# Substitutions in a minibinder against a bacterial DUF503 protein

A binder that lies across a β-sheet has to cover exposed nonpolar side chains while accommodating the polar and charged groups between them. The site on this target, a bacterial DUF503 domain-containing protein, posed that problem: its strands and adjoining loops mix leucine, isoleucine, valine and methionine with serine, histidine and acidic residues. All structures and changes in binding described here were predicted by computation, and none was observed in an experiment.

Target sequence: MVLGICHLTIEMPEAHSLKEKRRVVRSLTERVRARFNVSIAEVADQDSWQVATVAFVCLSNSSRHVDDTMQTVIRFIEGNLQAGYLADVATEVMHLD

Starting minibinder, 87 residues: MKISEKALLDLHDEYVSVLSKYGLKGNKVTREDAEKVYKKGPIMDIDLALAIMVISMRLKLKAKGVKNYQEIVADFKEKIVEAFKNS

Backbone model:
Amino acid sequence: MVLGICHLTIEMPEAHSLKEKRRVVRSLTERVRARFNVSIAEVADQDSWQVATVAFVCLSNSSRHVDDTMQTVIRFIEGNLQAGYLADVATEVMHLD
Amino acid sequence: MKISEKALLDLHDEYVSVLSKYGLKGNKVTREDAEKVYKKGPIMDIDLALAIMVISMRLKLKAKGVKNYQEIVADFKEKIVEAFKNS
């Protein structure tokens, strides 16, 4: 079993409120959940209106499937941000057996 | 499901213990979250809970200026791996 963890830093310099940021993040996480078999949530910077830290995870027996899924989700997020841009992407992989 | 509720709760207690050594509190992962997963939650909530612990530990220790934060996180990740092997 392989657990893939990805966290992304999204910067939204044009966001004017926490409400606007939360709307963008919620729309993104809901669309990722609808398309991919991953768990996703905002995990840091909840009080900042111009920065969001989002994480998603993928669990599989196949290291290749985990890598492919993470790549596909990252590309989807880059192509589907309603506001802002992807400032940082970090991945961690744990081999659980 | 590869790890038990007890193993998840033990990992949460370790995560809290590590952060408390530096005067820090954990982010959004509680024993309640683990209980929800085992009662009615989706299977992926456990994996997300573990990921949140790892990410939160890394970010909080780094921001606090803990110089060996990468080692502390690596040790915690090994405890996660051990929990899966022992389940």
């Amino acid at each position: 079993m392989v657990l893939g963890i990805c966290h992304l830093t999204i910067e939204m310099p044009e966001a004017h409120s926490l409400k606007e940021k939360r709307r963008v993040v919620r729309s993104l996480t809901e669309r990722v959940r609808a398309r991919f078999n991953v768990s996703i949530a905002e995990v840091a910077d909840q009080d900042s209106w111009q920065v969001a830290t989002v994480a998603f995870v993928c669990l599989s027996n196949s290291s290749r499937h985990v890598d492919d899924t993470m790549q596909t989700v990252i590309r989807f997020i880059e192509g589907n941000l309603q506001a802002g841009y992807l400032a940082d992407v970090a991945t961690e992989v744990m081999h659980l057996d | 499901m590869k790890i038990s509720e007890k193993a998840l709760l033990d990992l949460h207690d370790e995560y809290v213990s590590v952060l408390s050594k530096y005067g820090l509190k954990g982010n959004k992962v509680t024993r309640e979250d683990a209980e929800k997963v085992y009662k009615k939650g989706p299977i992926m909530d456990i994996d997300l809970a573990l990921a949140i612990m790892v990410i939160s530990m890394r970010l909080k220790l780094k921001a606090k200026g803990v110089k060996n934060y990468q080692e502390i996180v690596a040790d915690f990740k090994e405890k996660i791996v051990e929990a899966f092997k022992n389940s």

The starting design met the target through its third and fourth helices. Each candidate carried one substitution in the binder and was compared with the best design so far.

## Candidate 1: D45F

With D45F, the binder was predicted to bind much more weakly than the starting design. Binder D45, on helix 3, had only grazed target S39, and the phenylalanine variant could not be placed reliably on the target. A large aromatic ring may have been a poor replacement for a small polar group near a serine hydroxyl. D45 was retained.

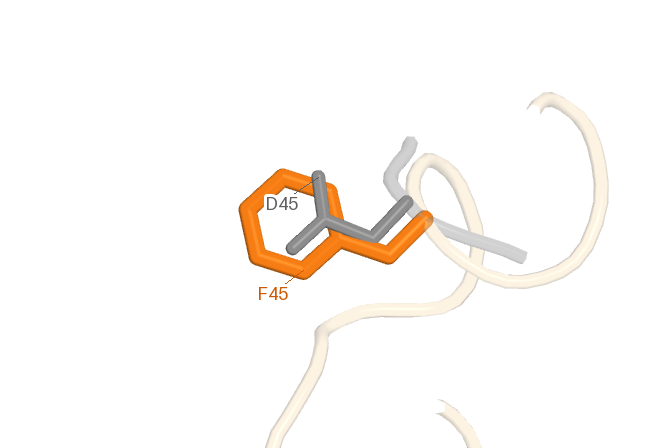
D45F, with no target residue near enough to draw, in the close-up colours of gray for the old side chain, orange for the new and blue for the target. These views use one predicted model apiece and draw its polar contacts as dashes; a bond that most other predictions lack is treated as absent in the text.

## Candidate 2: A51L

Predicted affinity decreased sharply with A51L. The alanine, on binder helix 3, had rested against target I5, whereas the leucine variant had no dependable bound structure. A methyl group lets a helix approach a sheet closely, so the extra bulk of leucine may have held the two apart. The substitution was dropped.

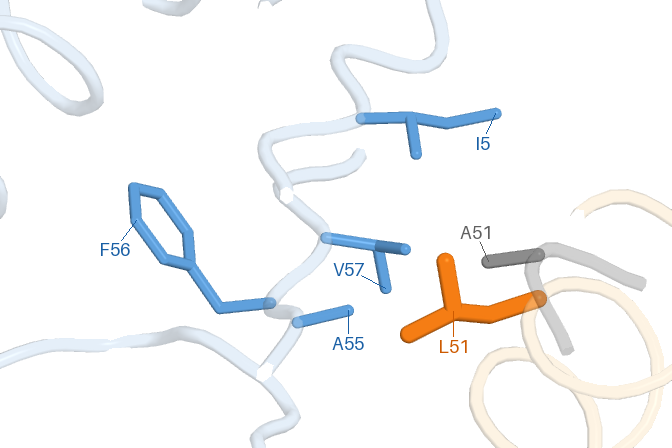
Binder A51L with target I5, A55, F56 and V57.

## Candidate 3: L48H

The L48H candidate was predicted to bind far more weakly and was set aside. Binder L48 had lain against target S39 from helix 3. With histidine, the arrangement of the complex became uncertain. Although serine is polar, the surrounding strands are largely nonpolar, and a rigid, polar imidazole probably suited them less well than leucine did.

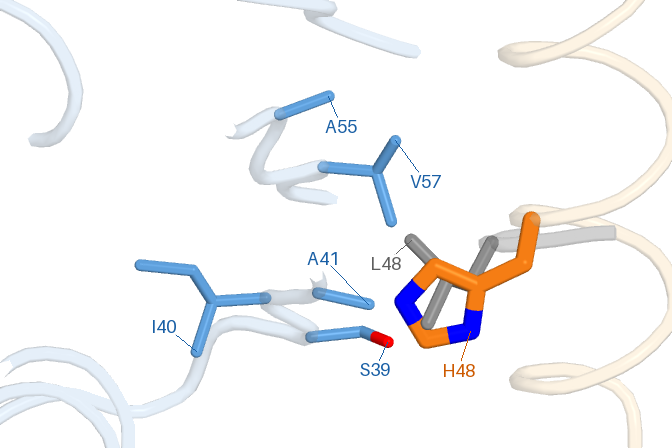
Binder L48H with target S39, I40, A41, A55 and V57.

## Candidate 4: I55M

I55M decreased predicted affinity. On binder helix 3, the isoleucine had contacted target I5 and H7, but the methionine variant gave no trustworthy geometry to compare. Both side chains are hydrophobic, which suggested that shape mattered: a compact, branched residue may have fitted this strand better than a long, flexible one. I55 stayed.

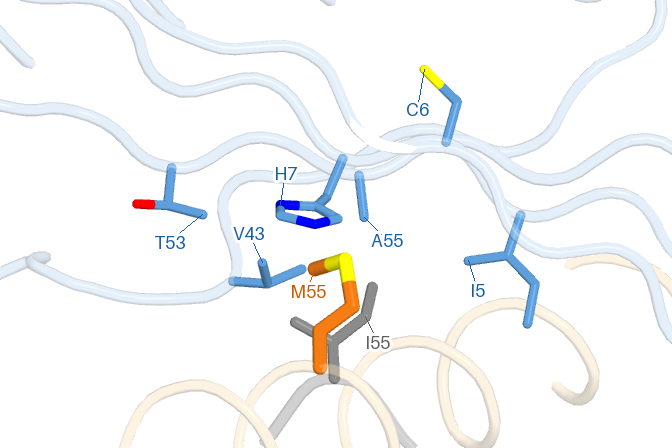
Binder I55M with target I5, C6, H7, V43, T53 and A55.

## Candidate 5: A51I

A large decrease in predicted affinity followed A51I. The variant could not be positioned with confidence, so the fate of the alanine's contact with target I5 was unknown. Leucine and isoleucine branch differently yet fared alike here, pointing to size as the likely difficulty. The starting design remained the best design so far.

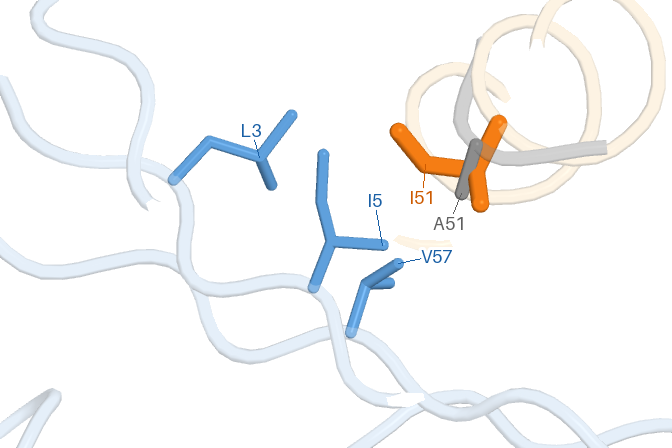
Binder A51I with target L3, I5 and V57.

## Candidate 6: V54I

The binder carrying V54I was predicted to bind much more tightly. Valine at this helix 3 position had just brushed target E92, whereas isoleucine settled against target M94. One additional carbon apparently gave it the reach to meet the methionine, a good nonpolar partner.

Elsewhere, binder M44 gained contact with target V38, binder L48 met target V57, and binder K60 formed a salt bridge with target D45. Binder D47 lost its contact with target L59. These scattered changes suggested that part of the benefit came from a reseating of the whole helix. V54I was carried forward.

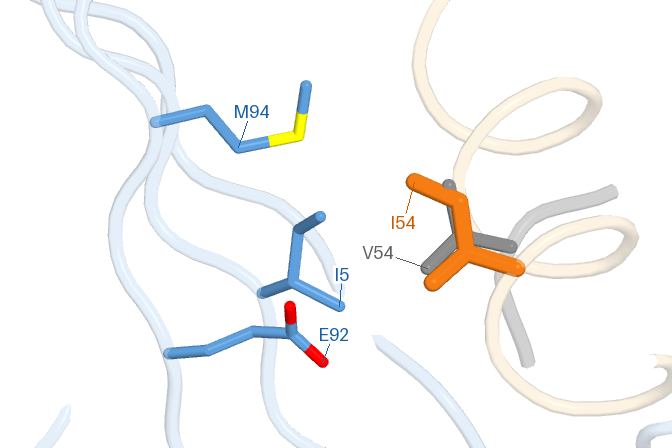
Binder V54I with target I5, E92 and M94.

## Candidate 7: R58K

Relative to the V54I design, R58K decreased predicted affinity. Arginine and lysine each formed a salt bridge from binder helix 3 to target E92, so the contacts did not explain the difference. Arginine's longer reach and broader charged group may have given better geometry in this design. R58 was kept.

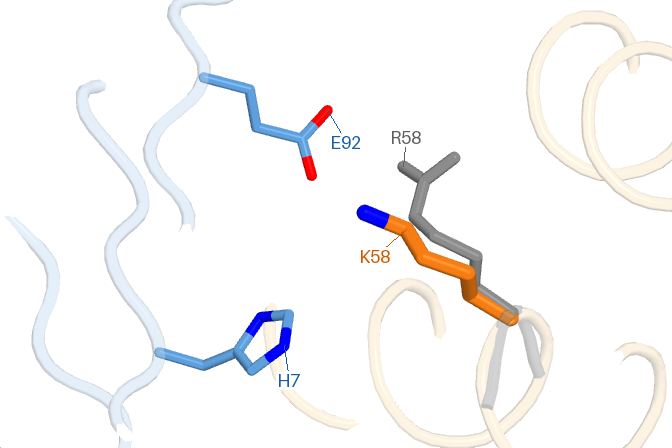
Binder R58K with target H7 and E92.

## Candidate 8: D47L

Predicted affinity increased greatly with D47L. In the best design so far, this helix 3 aspartate had lain against target L3. Leucine kept that contact and also reached target L59. A carboxylate is costly to strip of water, and leucine side chains offer it no hydrogen bonds in return, so a hydrocarbon was plausibly a much better match.

Binder M1 also gained contact with target L59, and binder L48 with target F56. The salt bridge between binder K60 and target D45 disappeared, which suggested that it was dispensable. D47L was carried forward alongside V54I.

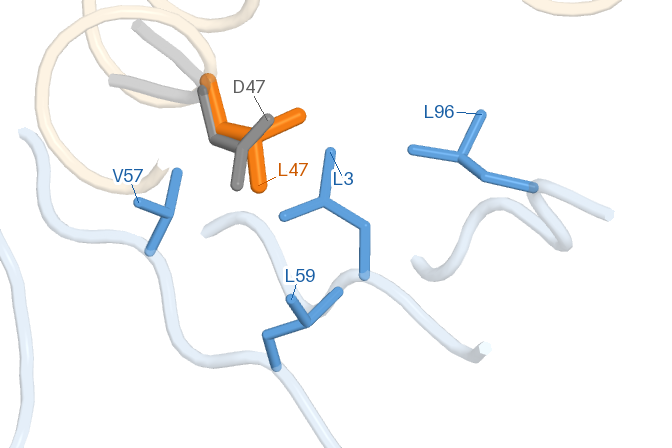
Binder D47L with target L3, V57, L59 and L96.

## Candidate 9: M1L

M1L left predicted affinity about the same. In the loop at the binder's N terminus, methionine and leucine both touched target M1, L59 and L96, and either seemed adequate to cover this nonpolar patch. The salt bridge from binder K60 to target D45 returned without an evident net benefit. The substitution was not adopted.

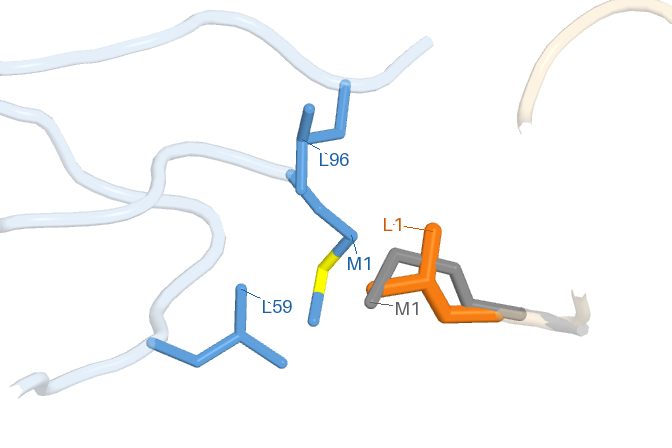
Binder M1L with target M1, L59 and L96.

## Candidate 10: K28A

With K28A, the design was predicted to bind more tightly. The lysine, in a binder loop, had made only glancing contact with target A44, and the alanine was similarly marginal against target V43. Such slight contacts did not account for the gain, although removing a long, charged side chain may have eased the loop's approach. K28A joined V54I and D47L in the best design so far.

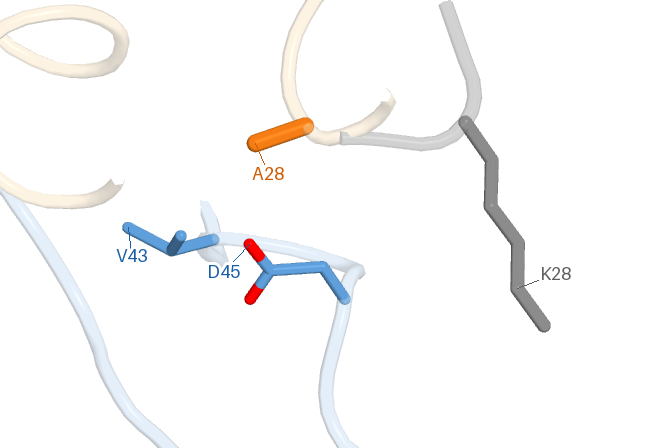
Binder K28A with target V43 and D45, the old binder superimposed on the new pose.

## Candidate 11: K77L

The K77L candidate was predicted to bind about as tightly as the best design so far. From binder helix 4, lysine had formed a salt bridge with target E92 and leaned on target M94. Leucine kept only the methionine contact. The ion pair may have contributed little, or better nonpolar packing may have offset its loss. K77 remained.

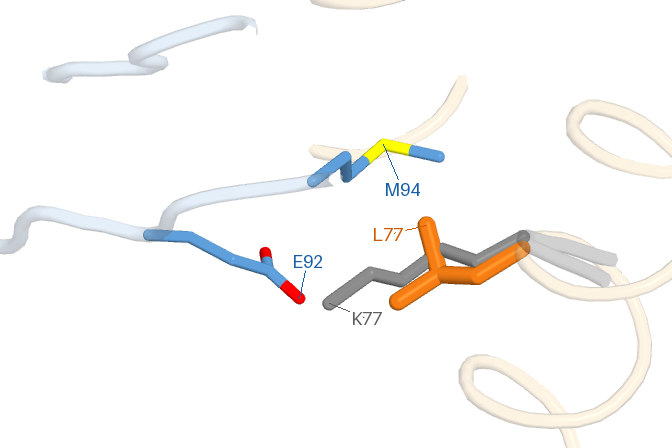
Binder K77L with target E92 and M94.

## Candidate 12: V81E

Predicted affinity was essentially unchanged by V81E. The valine, on binder helix 4, had skimmed target M94, H95 and L96, while glutamate made firmer contact with target M94. The position was probably exposed enough for the carboxylate to stay in water while the carbon chain touched the methionine. The substitution was not kept.

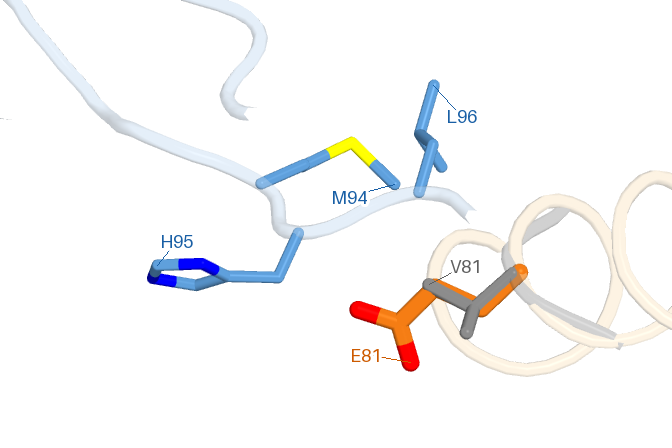
Binder V81E with target M94, H95 and L96.

## Candidate 13: K60R

K60R made no appreciable difference to predicted affinity. In the best design so far, this helix 3 lysine had no consistent partner on the target, and arginine came only just within reach of target D45. A loose approach between opposite charges is usually worth little in water, which may explain the result. K60 was retained.

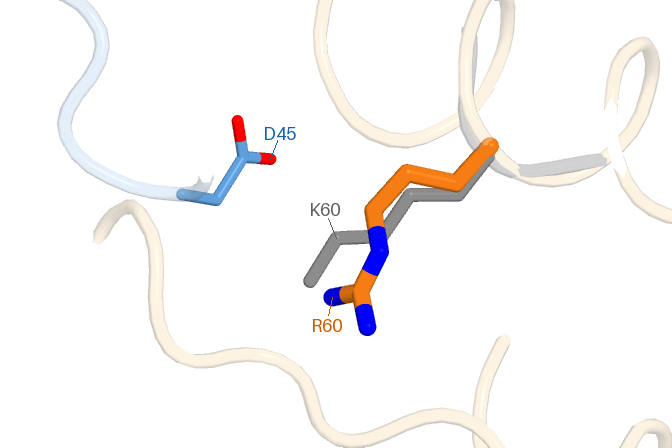
Binder K60R with target D45.

## Candidate 14: V81W

With V81W, predicted affinity stayed about level. Tryptophan lay against target L96, replacing the valine's faint contacts with target M94, H95 and L96. A small hydrophobic residue, an acid and a large aromatic had now behaved alike at binder position 81, as would be expected at a roomy edge of the interface. Valine stayed in place.

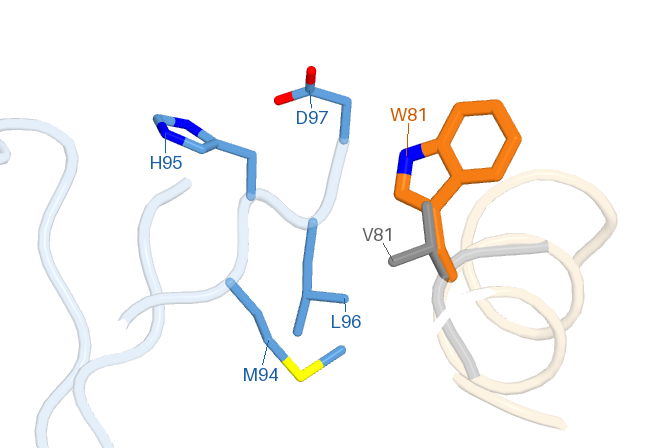
Binder V81W with target M94, H95, L96 and D97.

## Candidate 15: L47E

The binder with L47E was predicted to bind more weakly. Glutamate still touched target L3 and L59, as leucine had, but binder M1 lost contact with target L59, and binder M44 with target V38 and V57.

Both acidic residues had now fared worse than leucine at binder position 47. Because glutamate reached the same target residues as leucine, length alone seemed insufficient. The likelier problem was a charge against a nonpolar patch, which may also have loosened the neighbouring contacts. L47 was kept.

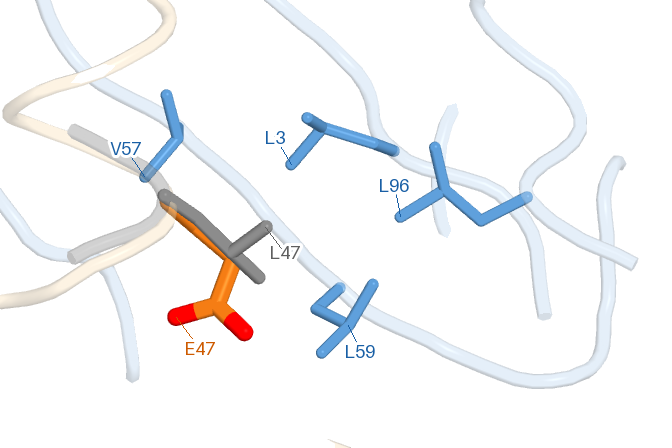
Binder L47E with target L3, V57, L59 and L96.

## Candidate 16: R58K

R58K, this time in a design that also carried D47L and K28A, left predicted affinity roughly unchanged. Either residue again made the salt bridge to target E92. The same substitution had been unfavorable in candidate 7, so any advantage of arginine appeared to depend on the rest of the binder. Improved packing elsewhere might have made the choice less important, but the contacts did not settle this. Arginine remained.

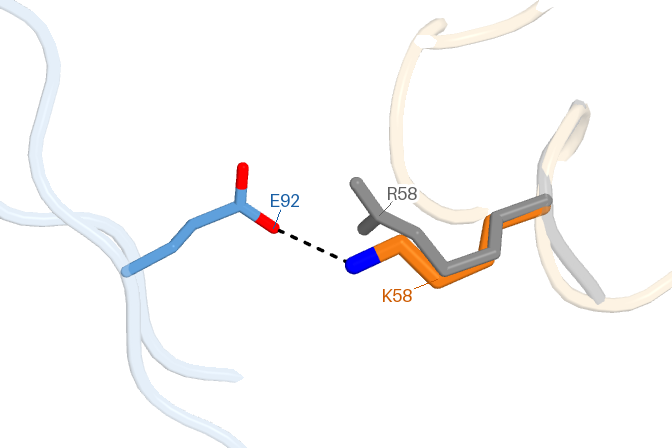
Binder R58K with target E92.

## Candidate 17: F84V

Little changed in predicted affinity with F84V. The phenylalanine, on binder helix 4, had rested on target L96, which the shorter valine scarcely reached. Thinning this contact had no clear cost, suggesting that the ring contributed little at this target loop. The substitution was not carried forward.

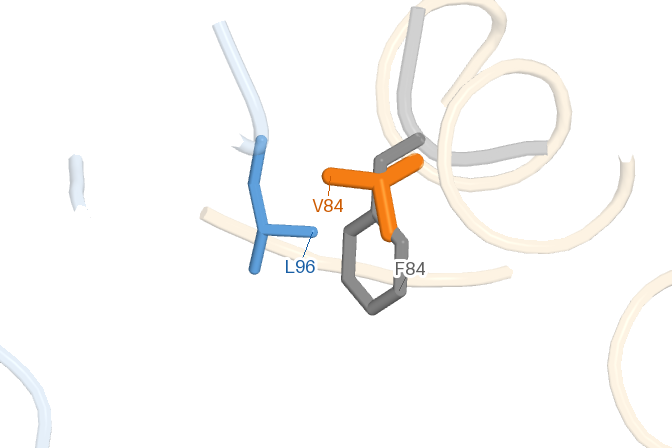
Binder F84V with target L96.

## Candidate 18: I52Y

Predicted affinity decreased with I52Y. Isoleucine and tyrosine both contacted target V43 from binder helix 3, so no lost partner explained the result. The larger, flat ring may have fitted the valine less well, or its hydroxyl may have been awkwardly placed. I52 was retained.

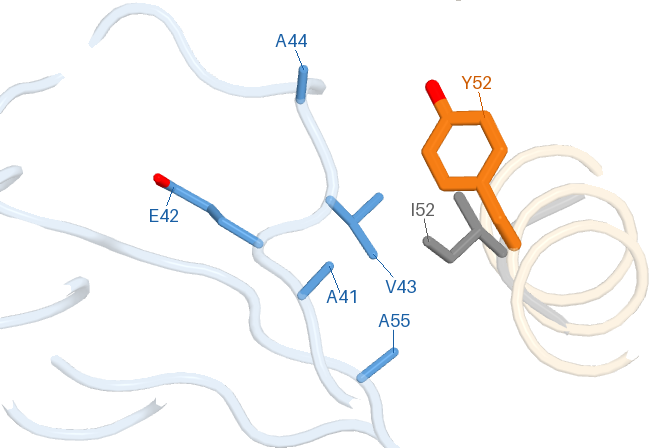
Binder I52Y with target A41, E42, V43, A44 and A55.

## The final design

The best design overall carried K28A, D47L and V54I. It was predicted to bind much more tightly than the starting design, and its interface was modelled with confidence.

Final sequence: MKISEKALLDLHDEYVSVLSKYGLKGNAVTREDAEKVYKKGPIMDILLALAIMIISMRLKLKAKGVKNYQEIVADFKEKIVEAFKNS

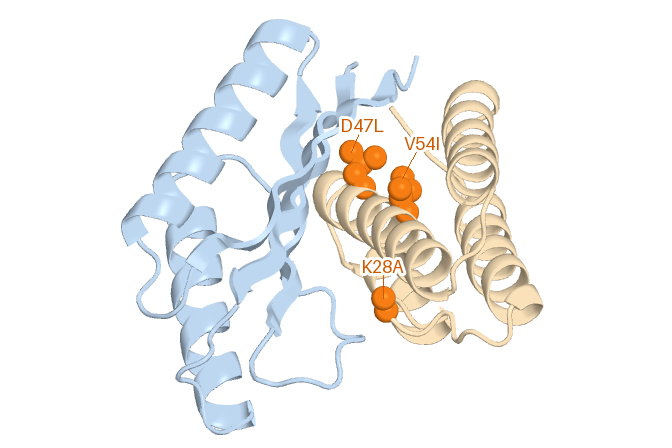
The whole final complex, with the target in pale blue, the binder in pale orange and the side chains changed by K28A, D47L and V54I as orange spheres.

## What this target wants from a binder

The predictions favored a helix that laid closely fitted aliphatic side chains across the target's sheet. The largest gains came from leucine at binder position 47, against target L3 and L59, and isoleucine at position 54, which reached target M94 when introduced. In the final model, binder L48 spanned target S39 to A41 and A55 to V57, and the small binder A51 sat over target I5. Isoleucine was preferred at binder position 52, beside target V43, and at position 55, beside target I5 and H7. Binder M44 and L59 added further packing, but neither was varied.

Around this nonpolar centre, the favored design kept binder D45, hydrogen-bonded to target S39, and a positive charge at binder position 58, paired with target E92. Arginine was the safer choice there, since lysine matched it in only one of two backgrounds. Alanine was favored over lysine at binder loop position 28, for reasons that remained unclear. Binder positions 1, 60, 77, 81 and 84 tolerated the substitutions tried without a clear gain.

The predictions argued against an acid at binder position 47, extra bulk at 51, phenylalanine at 45, histidine at 48, tyrosine at 52 and methionine at 55. Hydrophobicity alone was not enough: the favored side chains also had a size and shape that appeared to suit their own part of the sheet.